The target was an HTH arsR-type domain-containing protein from Terasakiella.

Target sequence: MYINIMKYAIETFSALSDPIRLRCLSLLAVEGEVCICEFVYTLEEAQPKISRHMKSLKDAGLVQSRKEAQWMHFRISEHMSSWQEQAVGAAIVAMVDSEQSKEDAKRLKTMKNRPPR

Starting nanobody, numbered sequentially along the chain: EVQLLESGGGLVQAGDSLRLSCAASGRILPGFSFGWFRQAPGKEREFVAAIKWSDGSTYYADSVKGRFTISRDNAKNTVYLQMNSLKPEDTAIYYCAAYVTLGSSGTIKDSEPHYWGQGTQVTVSS

All structures and outcomes were computed, so every statement about binding rests on a predicted score for the interface and not on a measurement.

## Candidate 1: position 101

The swap Thr101→Gly, in the binder's CDR3, ranked lower than the starting design, which remained the incumbent. Threonine had rested against target Ile76. Glycine has no side chain to offer there, and the complex could no longer be modelled reliably.

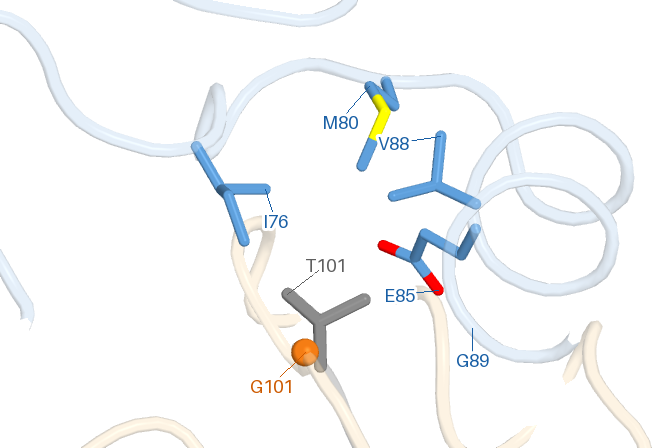
Thr101→Gly laid onto the earlier pose near target Ile76 and Glu85, with the old side chain gray, the new one orange and target residues blue. Only one of the repeated predictions is pictured each time, with dashes for its possible hydrogen bonds; the description keeps to bonds found in a majority of the models.

## Candidate 2: positions 103 and 105

Gly103→Leu/Ser105→Asp was predicted to destabilize the complex. In CDR3, the backbone of Gly103 had hydrogen-bonded to target Glu85, while Ser105 had grazed target Glu78. The variant's pose was uncertain. Added bulk or an acid near a glutamate could have been responsible, but the two swaps could not be separated.

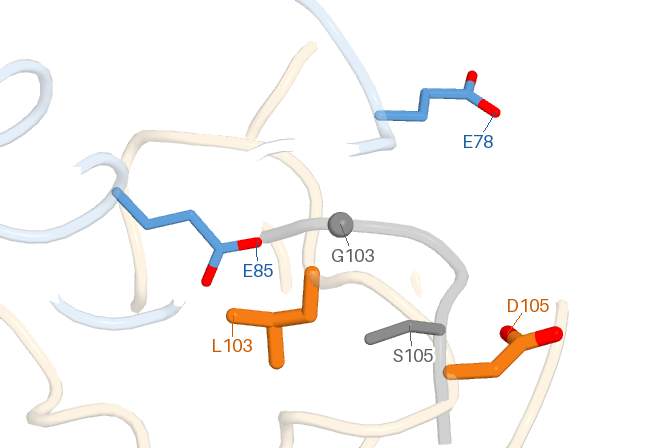
Gly103→Leu/Ser105→Asp with target Glu78 and Glu85.

## Candidate 3: position 103

Gly103→Glu was inferior by the score. It put a long, acidic side chain where the loop's backbone had bonded to target Glu85. Repulsion or crowding was plausible, although no trustworthy pose emerged to show either.

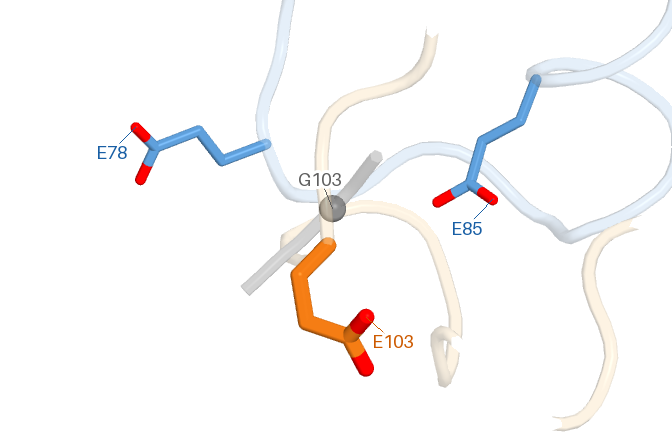
Gly103→Glu laid onto the earlier pose beside target Glu78 and Glu85.

## Candidate 4: positions 30 and 111

Pro30→Lys/Ser111→Leu ranked higher and became the incumbent. In CDR1, proline had touched target Val30, whereas lysine lay against target Glu31, a compatible partner in charge. In CDR3, a serine hydrogen bond to target Glu85 gave way to leucine packing against target Ser82 and Glu85.

Binder Arg27 also gained a hydrogen bond to target Ser101, and binder Gly31 a backbone bond to target Ala29, while binder Glu112 left target Gln86. Neither swap could be credited alone.

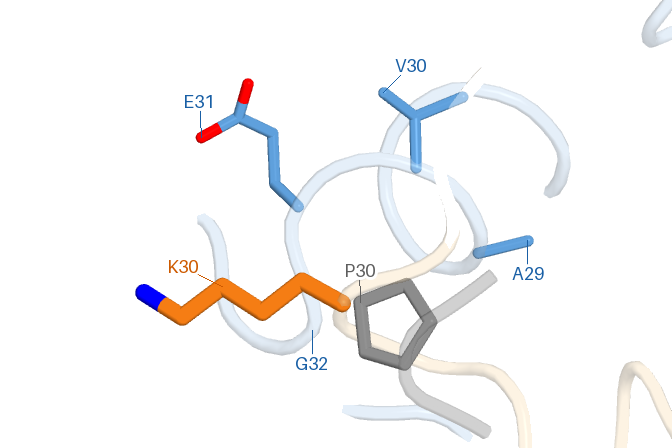
Pro30→Lys with target Ala29, Val30, Glu31 and Gly32.

## Candidate 5: position 54

With Ser54→Ile in CDR2, the nanobody was expected to be a stronger binder, and the swap was kept. Serine had hydrogen-bonded to target Glu78; isoleucine instead settled against target Gly32, where the absence of a side chain leaves backbone accessible. Covering that loop apparently outweighed the lost bond, even though binder Arg27 released target Ser101 and Lys102, and binder Thr101 lost a bond to the backbone of target Glu85.

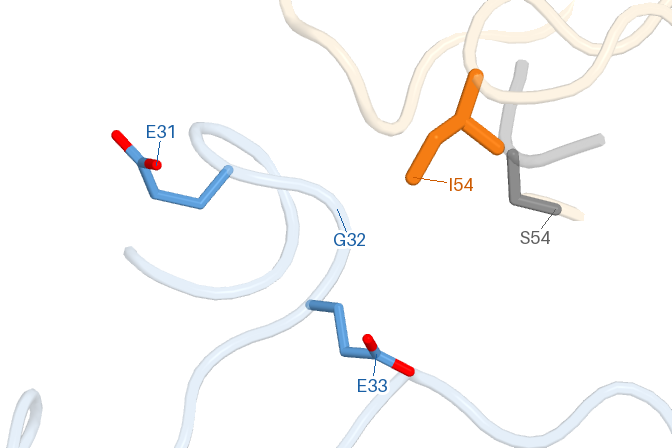
Ser54→Ile, with the old binder laid onto the new pose, beside target Glu31, Gly32 and Glu33.

## Candidate 6: position 27

The predicted effect of Arg27→Gln, in CDR1, was negative. Glutamine preserved the hydrogen bond to the backbone of target Val96 and leaned on that residue, but being neutral it could not keep the salt bridge to target Asp97. Binder Leu29 also lost touch with target Val96, and a new backbone bond from binder Lys30 to target Ala29 evidently did not compensate.

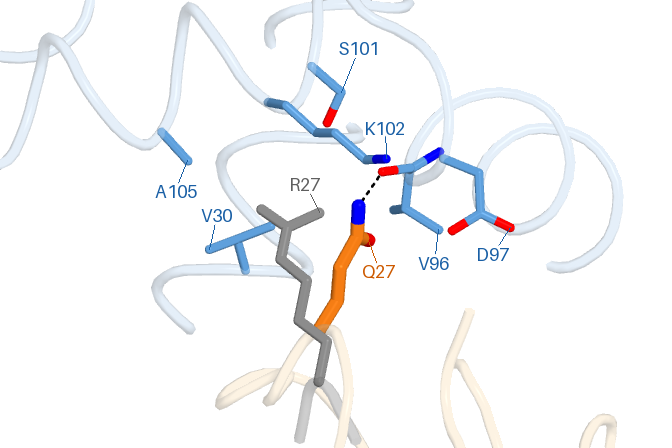
Arg27→Gln with target Val96, Asp97, Ser101 and Lys102.

## Candidate 7: position 103

Gly103→Pro was predicted to stabilize the complex and was carried forward. Both residues made only glancing contact with target Glu85, so the benefit was probably indirect. Proline restricts the backbone and may have held CDR3 in a favorable shape. Elsewhere, binder Leu102 came against target Glu78, and binder Asp55 formed a salt bridge with target Arg75.

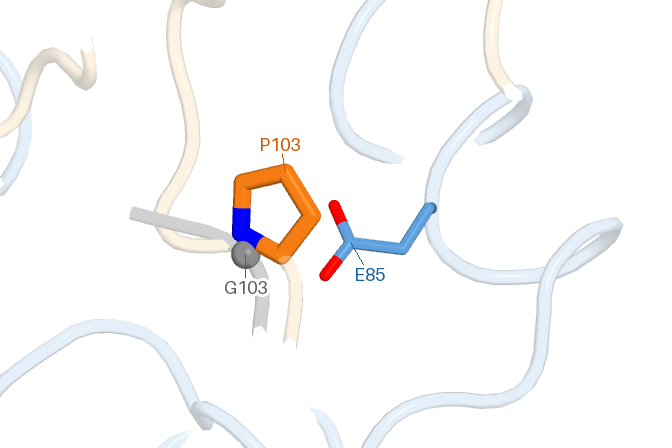
Gly103→Pro beside target Glu85.

## Candidate 8: position 31

Gly31→Ala, in CDR1, left the ranking essentially unchanged and was not adopted. Alanine retained the backbone bond to target Ala29 and added packing against it, while binder Lys30 reached target Val30. Binder Asp55 lost its salt bridge to target Arg75 but also escaped the like charge of target Glu78, so gains and losses may have cancelled.

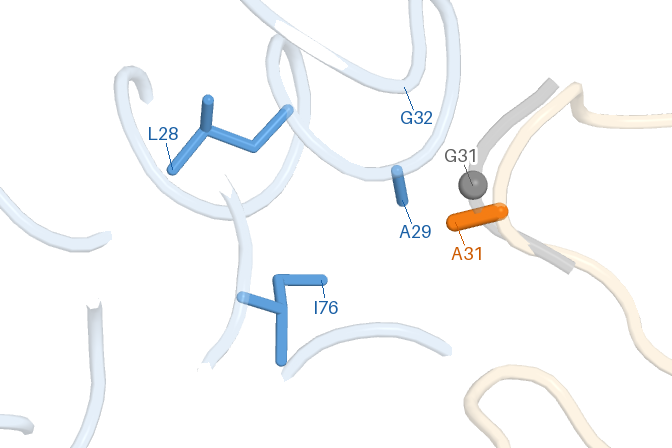
Gly31→Ala with target Leu28, Ala29, Gly32 and Ile76.

## Candidate 9: position 107

Thr107→Tyr, in CDR3, was neutral by the score, and the incumbent stood. Threonine had brushed target Met80 and Ser82, and the much larger ring only extended this light contact to target Ser81. New contacts from binder Leu102 to target Arg75 and from binder Ser104 to the backbone of target Glu78 brought no net advantage.

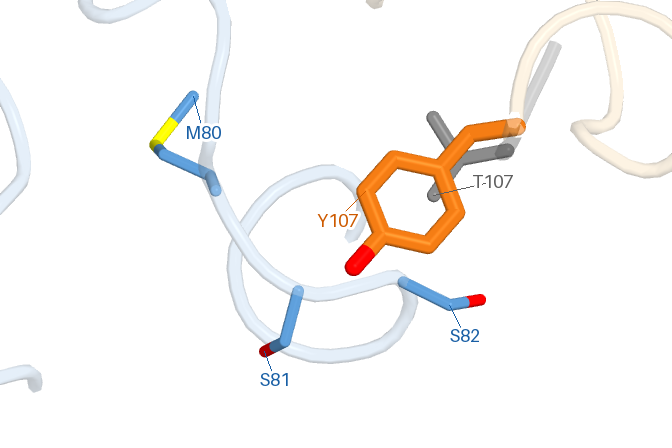
Thr107→Tyr near target Met80, Ser81 and Ser82.

## Candidate 10: position 27

Arg27→Leu was expected to give a weaker binder. In the incumbent, arginine hydrogen-bonded to target Ser101 and the backbone of Val96, and lay along target Lys102. Leucine, shorter and nonpolar, found no lasting partner. Binder Glu1, Leu29 and Leu111 also lost their respective contacts with target Asp97, Val96 and Gln86. Together with the glutamine result, this suggested a preference for arginine's reach and charged, hydrogen-bonding tip.

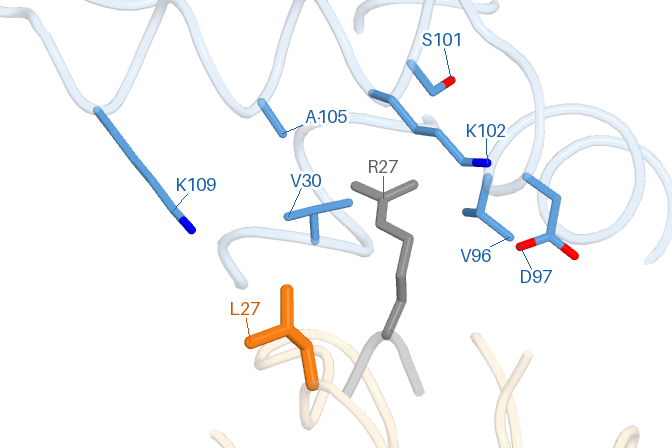
Arg27→Leu with target Val96, Asp97, Ser101 and Lys102.

## Candidate 11: position 54

The reversion Ile54→Ser ranked far lower. Isoleucine by now covered target Gly32, Glu33 and Arg75, whereas serine made no persistent contact. The neighboring binder Asp55 lost its salt bridge to target Arg75 as well, which suggested that the branched hydrophobic side chain helped to seat CDR2.

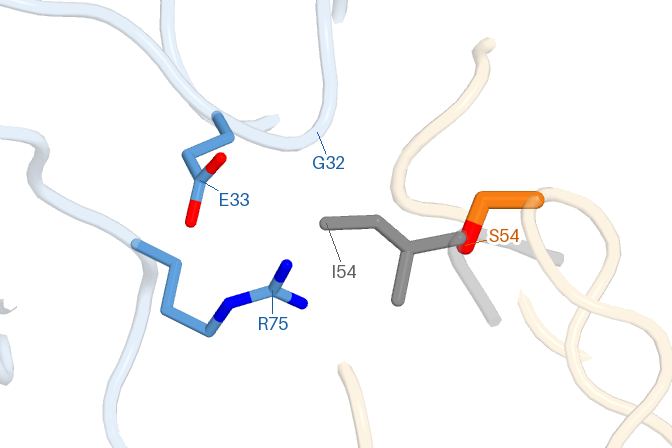
Ile54→Ser with target Gly32, Glu33 and Arg75.

## Candidate 12: position 101

For Thr101→Ile, the predicted effect was negative. Threonine had combined packing against target Ile76 with a hydrogen bond to target Glu85. Isoleucine touched target Ile76, Glu85 and Gly89 but had no hydroxyl for that bond. Although binder Thr107 picked up a bond to target Glu85, binder Asp55 parted from target Arg75 and binder Leu102 from target Glu78. Broader hydrophobic contact seemed a poor substitute for threonine's dual role.

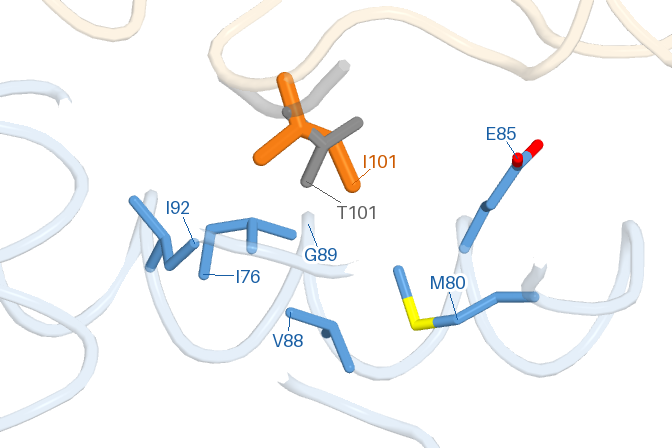
Thr101→Ile with target Ile76, Glu85, Gly89 and Ile92.

## Candidate 13: positions 29 and 100

Leu29→Asp/Val100→Phe was far inferior by the score. Leu29, in CDR1, had lain against target Ala29, Val30 and Val96, and Val100, in CDR3, against Gly89, Ile92 and Val93 of a target helix. No dependable pose was obtained for the variant. A charge on the first nonpolar patch or an oversized ring on the second could each explain the result.

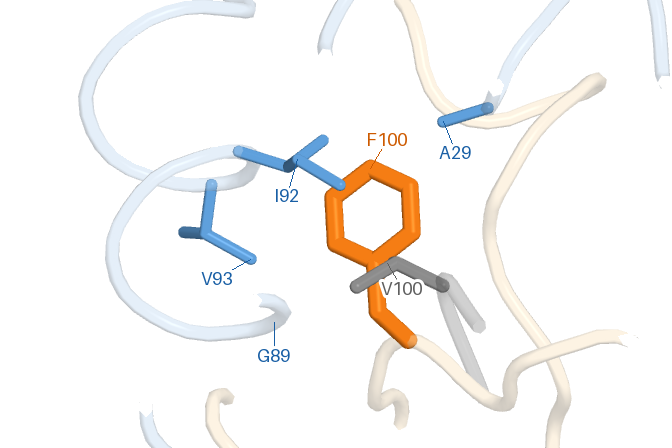
Val100→Phe with target Ala29, Gly89, Ile92 and Val93.

## Candidate 14: position 29

Leu29→Met ranked higher and replaced the incumbent. Of leucine's partners, target Ala29, Val30 and Val96, methionine retained only Val30. Binder Leu102 gained target Ile76, while binder Leu111 lost target Gln86. The swap preserved hydrophobic character, but the contacts did not clearly explain the improvement.

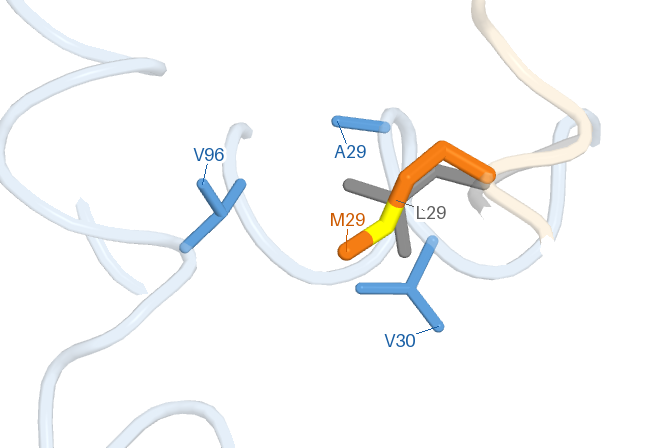
Leu29→Met with target Ala29, Val30 and Val96.

## Candidate 15: position 103

Pro103→Arg was predicted to destabilize the complex markedly. Despite its complementary charge, arginine only skimmed target Glu85, as proline had. Binder Met29 gained target Ala29 and Val96, but in CDR2, Lys52 lost its packing against target Glu78, and Ile54 against target Glu33 and Arg75. Since both an acid and a base had fared poorly at position 103, loop shape probably mattered more than charge.

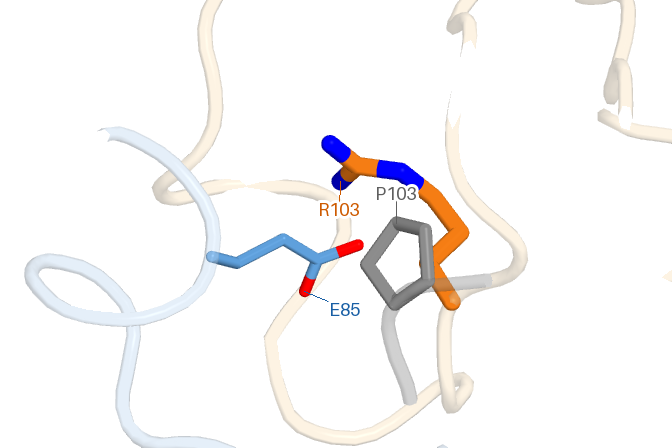
Pro103→Arg beside target Glu85.

## Candidate 16: position 29

Met29→Tyr was superior by the score and was retained. Methionine had touched target Val30, whereas tyrosine lay against target Val96 and hydrogen-bonded to target Asp97. A ring tipped with a hydroxyl appeared well suited to a nonpolar patch bordered by an acid.

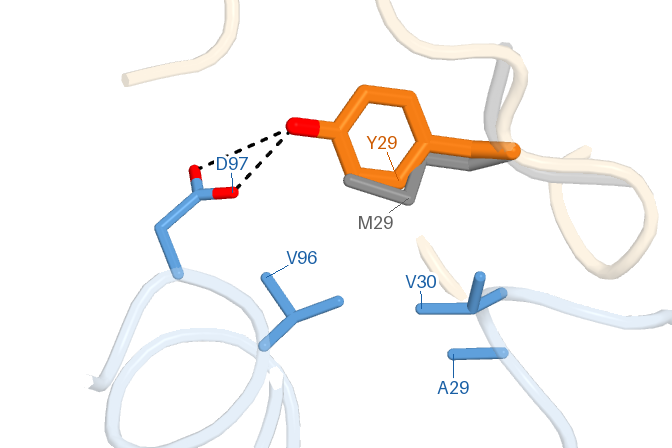
Met29→Tyr with target Ala29, Val30, Val96 and Asp97.

## Candidate 17: position 101

Tried again on the Tyr29 incumbent, Thr101→Ile was expected to be a much weaker binder. Isoleucine touched target Ile76 and Glu85 but once more gave up the hydrogen bond to the latter. In CDR2, Lys52 lost packing against target Glu78, Ile54 left target Glu33, and Asp55 lost its bridge to target Arg75. Threonine thus seemed to support contacts beyond its own loop.

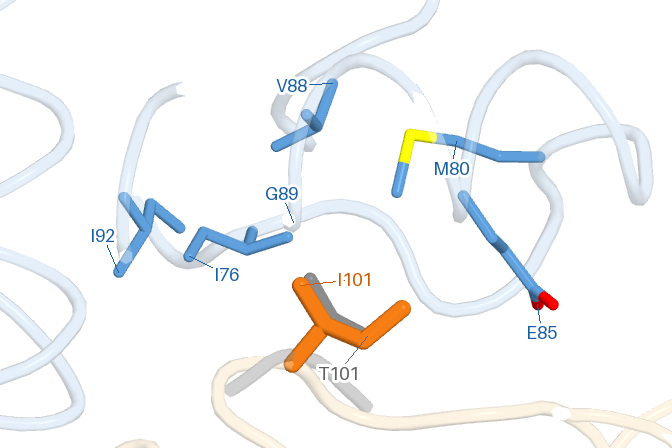
Thr101→Ile with target Ile76, Met80, Glu85 and Val88.

## Candidate 18: position 31

On the same incumbent, Gly31→Ala ranked far lower. Glycine had formed a backbone bond with target Ala29, and the variant could not be placed with confidence. The swap had been neutral earlier, so the intervening changes at binder position 29 may have left CDR1 less tolerant of a methyl group, although no contacts confirmed this.

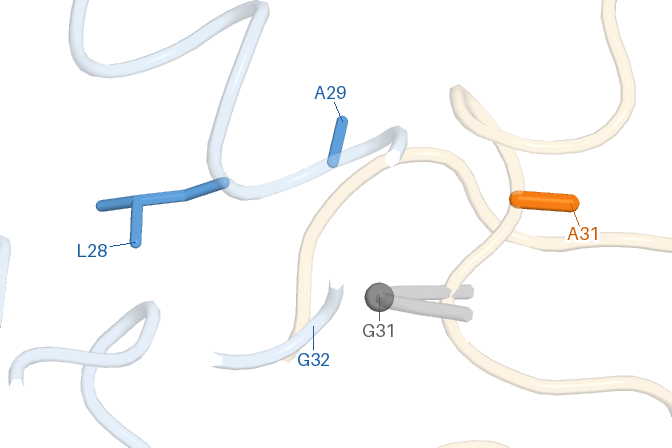
Gly31→Ala laid onto the earlier pose near target Leu28, Ala29 and Gly32.

## The resulting design

The best design was candidate 16, which carried Leu29→Tyr/Pro30→Lys/Ser54→Ile/Gly103→Pro/Ser111→Leu. It ranked far above the starting nanobody, and its interface was predicted with confidence.

Final sequence: EVQLLESGGGLVQAGDSLRLSCAASGRIYKGFSFGWFRQAPGKEREFVAAIKWIDGSTYYADSVKGRFTISRDNAKNTVYLQMNSLKPEDTAIYYCAAYVTLPSSGTIKDLEPHYWGQGTQVTVSS

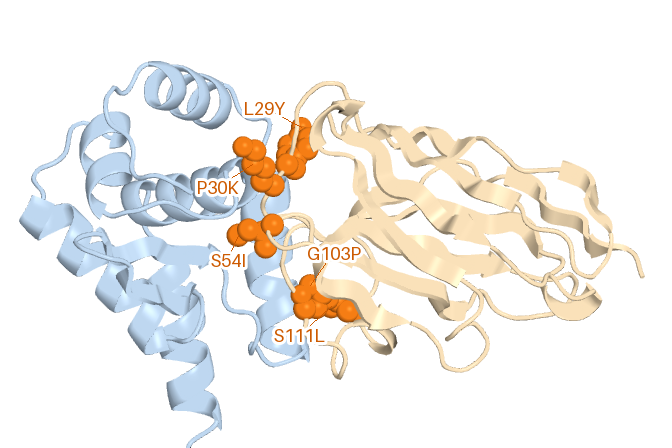
The whole final complex, with the target pale blue, the binder pale orange and side chains that differ from the start as orange spheres.

The predictions favored a nonpolar core bordered by specific polar contacts. Binder Val100, His114 and Tyr115 covered the target helix bearing Gly89, Ile92 and Val93, although none was varied alone. In CDR1, tyrosine was preferred at position 29, bridging target Val96 and Asp97, with glycine at 31 against the backbone of target Ala29. Arginine outperformed the alternatives at 27, though in the final model it simply rested against target Val30. In CDR2, a hydrophobic Ile54 was favored over target Gly32, Glu33 and Arg75, flanked by salt bridges from binder Lys52 to target Glu78 and from binder Asp55 to target Arg75. CDR3 fared best with threonine at 101, serving both target Ile76 and Glu85, and a compact, rigid proline at 103. Binder Lys30 and Leu111 were supported only as a pair.

The predictions disfavored glutamine or leucine at binder position 27, serine at 54, glycine or isoleucine at 101, long charged side chains at 103, and the combination of Asp29 with Phe100. Alanine at 31 was also best avoided once Tyr29 was present.